The target is dynein light chain from Plagiorchiida.

Target sequence: MTDKQASVKSTDMPQEMQTEVIDIAKQAVKATQSDGDIASKIKAALDEKFGETWHITVGSSFGSKVSHNEGHFIFFYLGTKAIQAYRFG

Starting minibinder: GSSRSDTIIIIDDLDLPPEELYPEIYQRIRDAIEDDDADEVRAKFDVEPLGENRYNVDIVITFYSN

All structures and binding outcomes described here come from computation, and none has been measured.

Round 1 introduces S2R and D6K into the starting design, and the result ranks better. The binder's first strand, which pairs with a target strand, slips along by one residue. R2 takes over from S3 in bonding to the backbone of target E70, and binder S3 now meets target F88. Whereas D6 hydrogen-bonded to target S67, K6 pairs with the backbone of target V66 and lies against H68 and F73. Lysine's long hydrocarbon stem plausibly suits those rings, though the credit cannot be divided between the mutations. This design becomes the template.

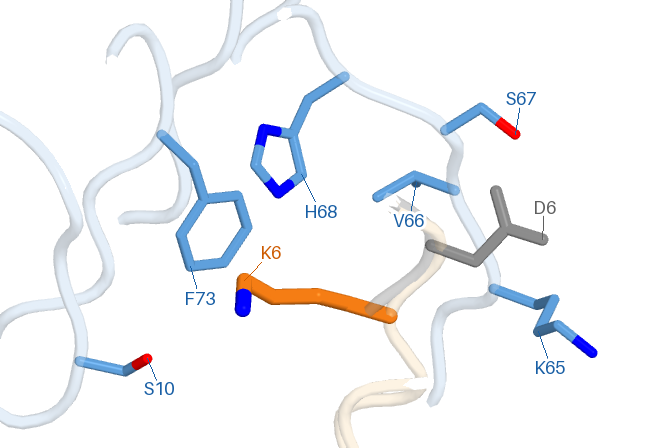
D6K beside target V66, S67, H68 and F73, with the old side chain in gray, the new one in orange and target residues in blue. In every panel, a dashed line is a polar contact in that particular model; the description keeps to bonds found in a majority of the models.

Round 2 combines K6D, A38D and D58E, and ranks far worse than the template. The strand slides back: D6 returns to target S67, and binder R2 lets go of target E70. Binder position 38 makes no lasting contact in either form, while E58 keeps the salt bridge to target K9 but leaves target F75. Either the slide or the lost packing could be responsible.

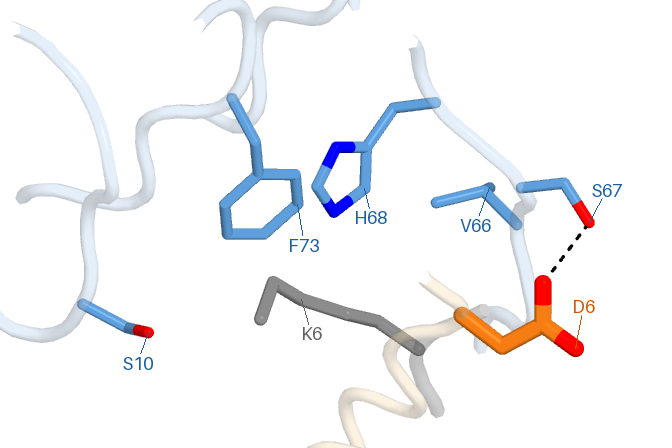
K6D near target V66, S67, H68 and F73.

Round 3 makes the single mutation T7V, and the design is more likely to bind, by the model. Threonine only grazed target S64 and K65, whereas valine rests against K65. Replacing a hydroxyl with a methyl probably gives the lysine's nonpolar stem a better partner. V7 joins the template.

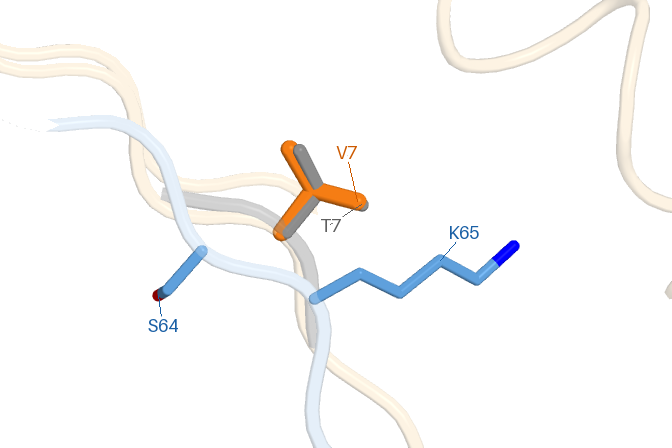
T7V alongside target S64 and K65.

In round 4, K6N, I9P and D46K together rank far lower. The model cannot place this binder reliably, so only the old contacts offer clues. K6 lay on target H68 and F73, I9 skimmed target F62 and G63, and D46 formed a salt bridge with target K9. Lysine at 46 would turn that attraction into repulsion, and proline at 9 could distort the strand, but no cause is isolated.

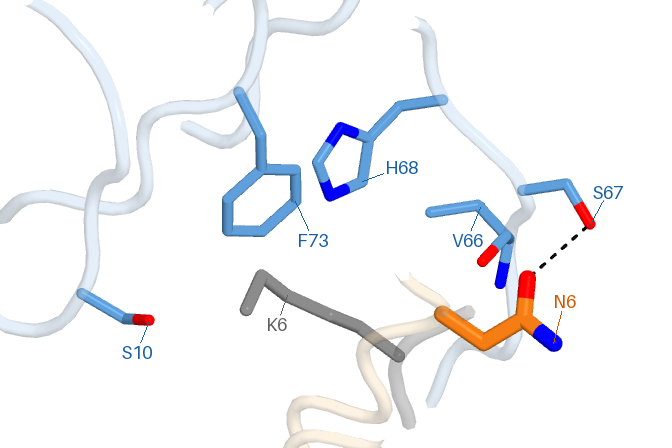
K6N with target V66, H68 and F73.

Round 5 pairs R2I with D46F, making the design far less likely to bind, by the model. I2 preserves arginine's backbone bond and packing with target E70. F46 still touches target K9 but cannot form aspartate's salt bridge, and binder D58 also loses its packing against that lysine. The missing charge pair is the likelier culprit, although R2I may contribute.

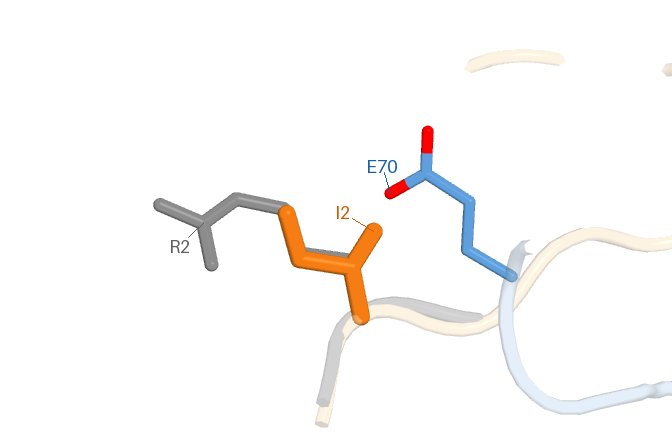
R2I next to target E70.

Round 6 tests D58E alone, and it ranks far worse. Aspartate lay against target K9 and F75 and formed a salt bridge with K9. Glutamate retains the lysine contacts but loses F75. Since the charge is unchanged, the extra methylene seems to spoil a close fit. This mutation could also account for much of the decline in round 2.

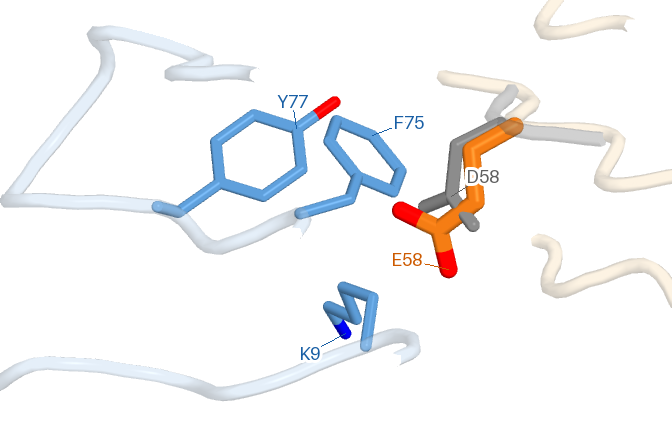
D58E among target K9, F75 and Y77.

With S3I, I10P and D12A, round 7 ranks far higher. Where S3 touched only target F88, the larger, nonpolar I3 also spreads across target S67, H68 and N69. P10 gives up isoleucine's contacts with target S61, keeps F62 and F75, and adds A82. Proline has no backbone NH, but its carbonyl can still accept a hydrogen bond from target F62. A12 stays against target S60, exchanging aspartate's hydrogen bond there for a backbone bond to S61. Broader nonpolar packing may explain the gain, which belongs to the mutations as a group. All three enter the template.

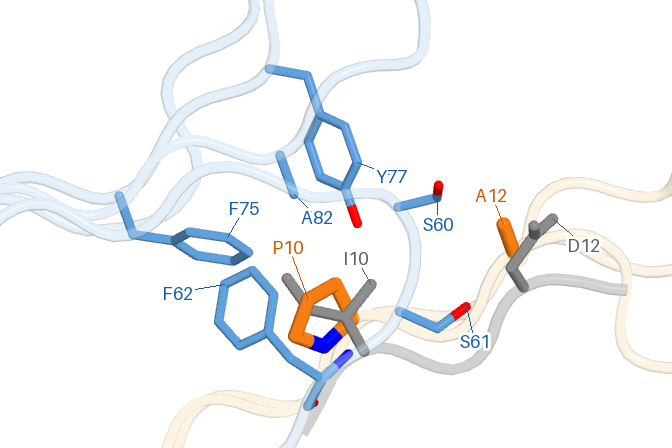
I10P and D12A with target S60, S61, F62, F75, Y77 and A82.

Round 8 reverses a charge with K6E and ranks about the same. Like lysine, glutamate pairs with the backbone of target V66 and lies on H68 and F73, and it adds a hydrogen bond to H68. This site apparently cares more about side-chain length than charge, which would fit the shorter aspartate sitting elsewhere in earlier designs. The template keeps K6.

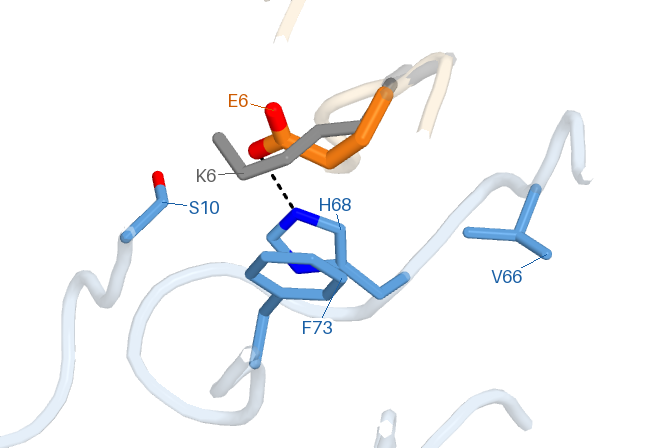
K6E against target V66, H68 and F73.

Round 9 brings I8V, K44L and F63I, leaving the ranking essentially unchanged. V8 reproduces isoleucine's backbone bond to target S64 and its packing with F73, F75 and Q84, so a smaller branched side chain appears sufficient. L44 loses lysine's hydrogen bond to the backbone of target K9, and binder position 63 only brushes target K65 either way. Unless opposing effects cancel, the bond from K44 is dispensable. None of these mutations is kept.

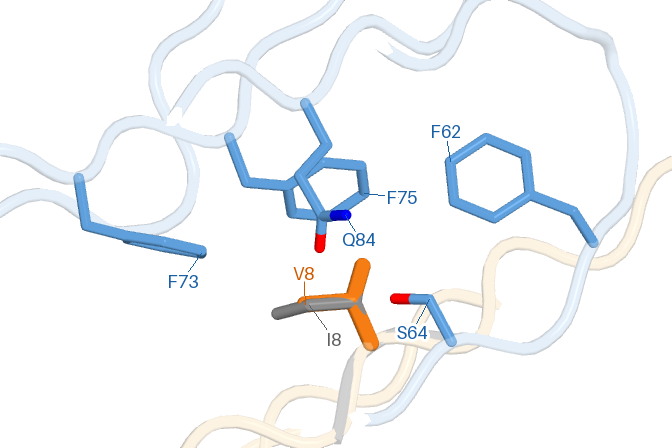
I8V near target S64, F73, F75 and Q84.

In round 10, I11M ranks far lower. Isoleucine only lightly touched target S60 and S61, and methionine has no lasting contact. Elsewhere, binder I8 leaves target Q84, while binder R2 gains a salt bridge to target E70. These small changes do not explain so large a drop. One possibility is that β-branched isoleucine helps the binder hold its own strand in shape.

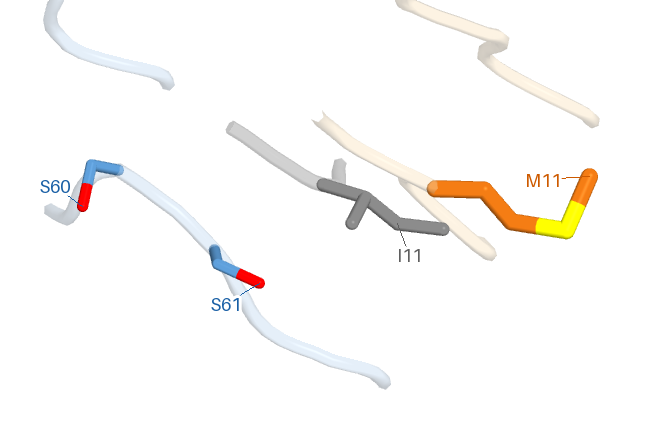
I11M beside target S60 and S61.

Round 11 applies R4A and V7T, and the design is far less likely to bind, by the model. A4 maintains the backbone bond and packing with target H68 but forfeits arginine's salt bridge to target E70. T7 stays against target K65 and adds a hydrogen bond to it. Farther along, however, binder P10 loses its backbone bond to target F62 and its contact with F75. Reversing the favorable mutation of round 3 probably contributes, though its effect cannot be separated from that of R4A.

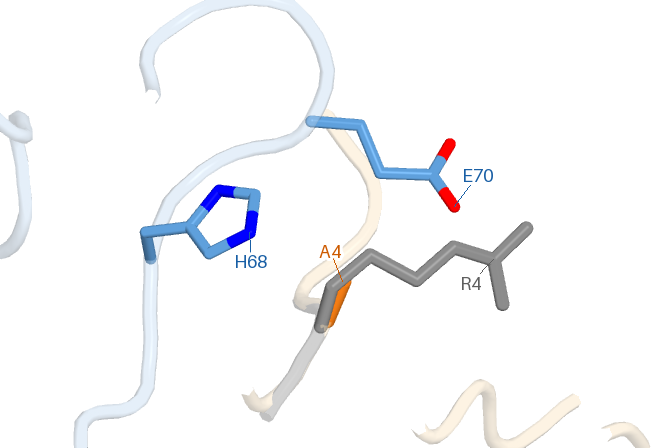
R4A with target H68 and E70.

Round 12 removes a methyl group with A12G, and ranks far worse. Alanine's packing on target S60 and backbone bond to S61 both disappear, and nearby binder P10 again loses its bond to target F62 and its contact with F75. Glycine's flexibility probably lets this end of the strand fray.

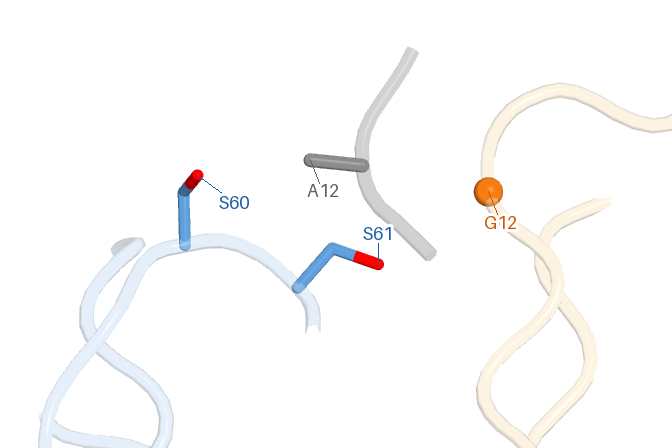
A12G near target S60 and S61.

After R2Q and I8V in round 13, the design is about as likely to bind as the template, by the model. Q2 holds target E70 through the same backbone bond and packing as arginine, suggesting that a positive charge is unnecessary there. V8 again keeps isoleucine's contacts with target S64, F73, F75 and Q84. The template stays as it is.

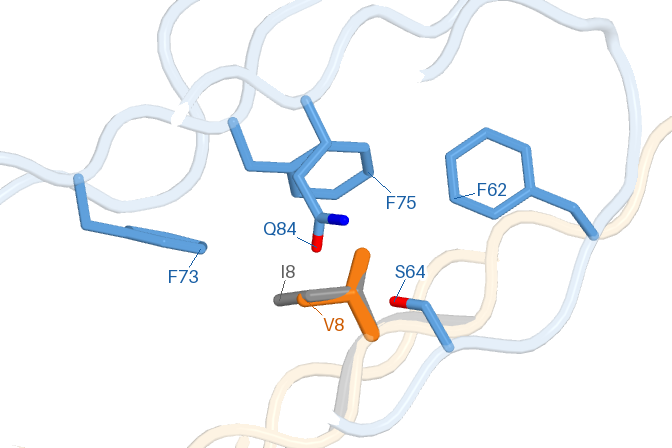
I8V among target F62, S64, F73, F75 and Q84.

Round 14 tries I3H, which ranks far lower. Isoleucine nestled against target S67, H68, N69 and F88, but with histidine no dependable arrangement of the complex emerges. A flat, polar ring is presumably a poor substitute for a branched hydrocarbon in that spot.

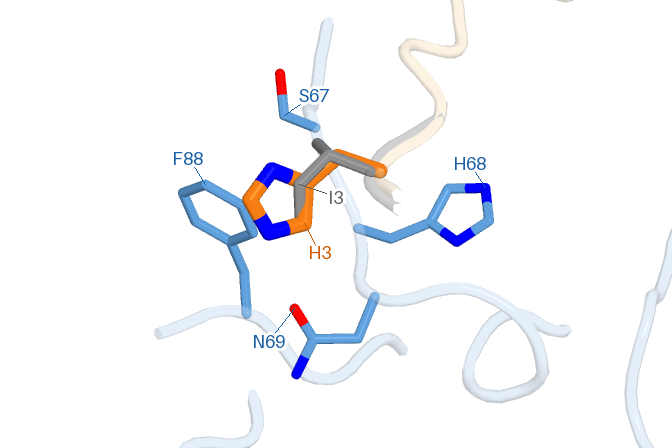
I3H with target S67, H68, N69 and F88.

In round 15, I8K leaves the design far less likely to bind, by the model. The binder's placement is again too uncertain to show new contacts. Isoleucine sat against target F73, F75 and Q84, a largely aromatic patch that also accepts valine. Lysine would probably bury a charge there with no acidic partner to offset it.

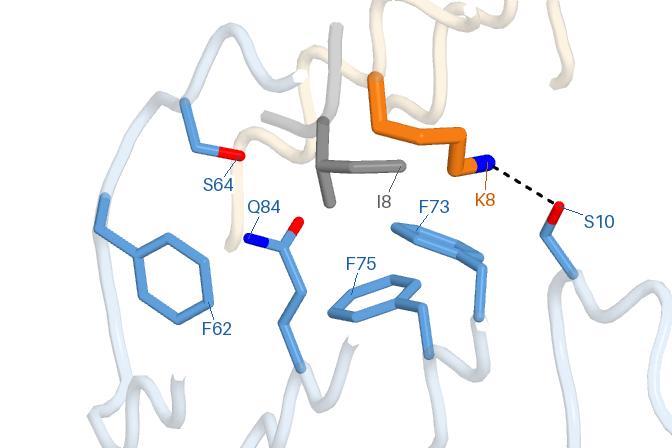
I8K beside target F62, F73, F75 and Q84.

Round 16 combines R4Q, A12R and V60I, and ranks roughly level with the template. Q4 keeps the contacts with target H68 but loses the salt bridge to E70, so that bridge seems inessential. R12 retains alanine's contacts and also reaches target Y77. I60 adds target K9 to valine's packing on S10 and F75. Meanwhile, binder D58 loses packing with target K9 and F75, and binder P10 leaves target A82. Gains and losses may balance, and the mutations are not adopted.

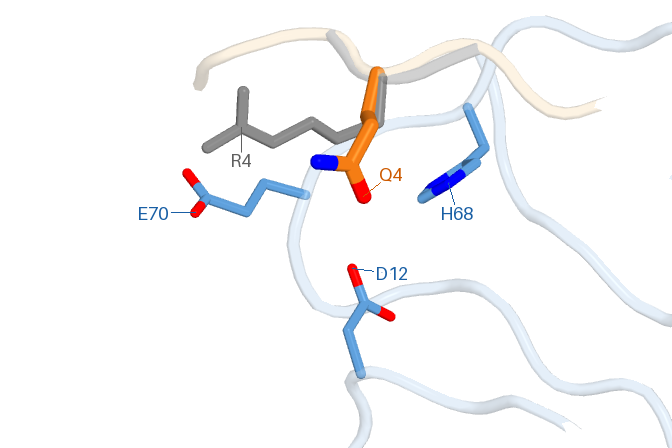
R4Q near target D12, H68 and E70.

The best design overall is the template from round 7, which carries S2R, S3I, D6K, T7V, I10P and D12A. It ranks far better than the start, and its interface is predicted with confidence.

Final sequence: GRIRSKVIIPIADLDLPPEELYPEIYQRIRDAIEDDDADEVRAKFDVEPLGENRYNVDIVITFYSN

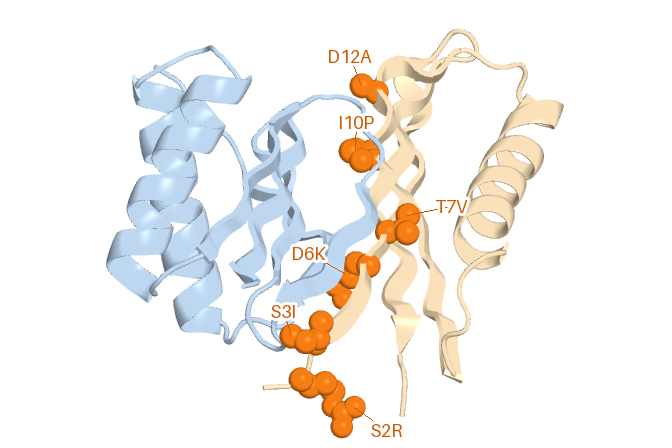
The whole final complex, with the target in pale blue, the binder in pale orange and side chains that differ from the start as orange spheres.

Against this target, the predictions favor a binder strand whose positions 2, 4, 6, 8 and 10 pair with the backbone of target E70, H68, V66, S64 and F62, respectively. Along it they favor nonpolar side chains: isoleucine at 3 against target F88, valine at 7 against target K65, and isoleucine or valine at 8 against target F73 and F75. Proline fits at 10, beside target F62 and A82. Other binder positions allow more choice, with arginine or glutamine at 2 and 4, lysine or glutamate at 6, and alanine or arginine at 12. Beyond this strand, the favored binder meets target K9 with aspartates at 46 and 58, and covers target S10 and F75 with valine or isoleucine at 60.

In the binder, the predictions argue against histidine at 3, lysine at 8, methionine in place of I11, glycine at 12 and glutamate at 58, and they rate threonine below valine at 7. Alanine at 4, aspartate or asparagine at 6, proline at 9 and loss of the acid at 46 are also suspect, although each appears only alongside other mutations.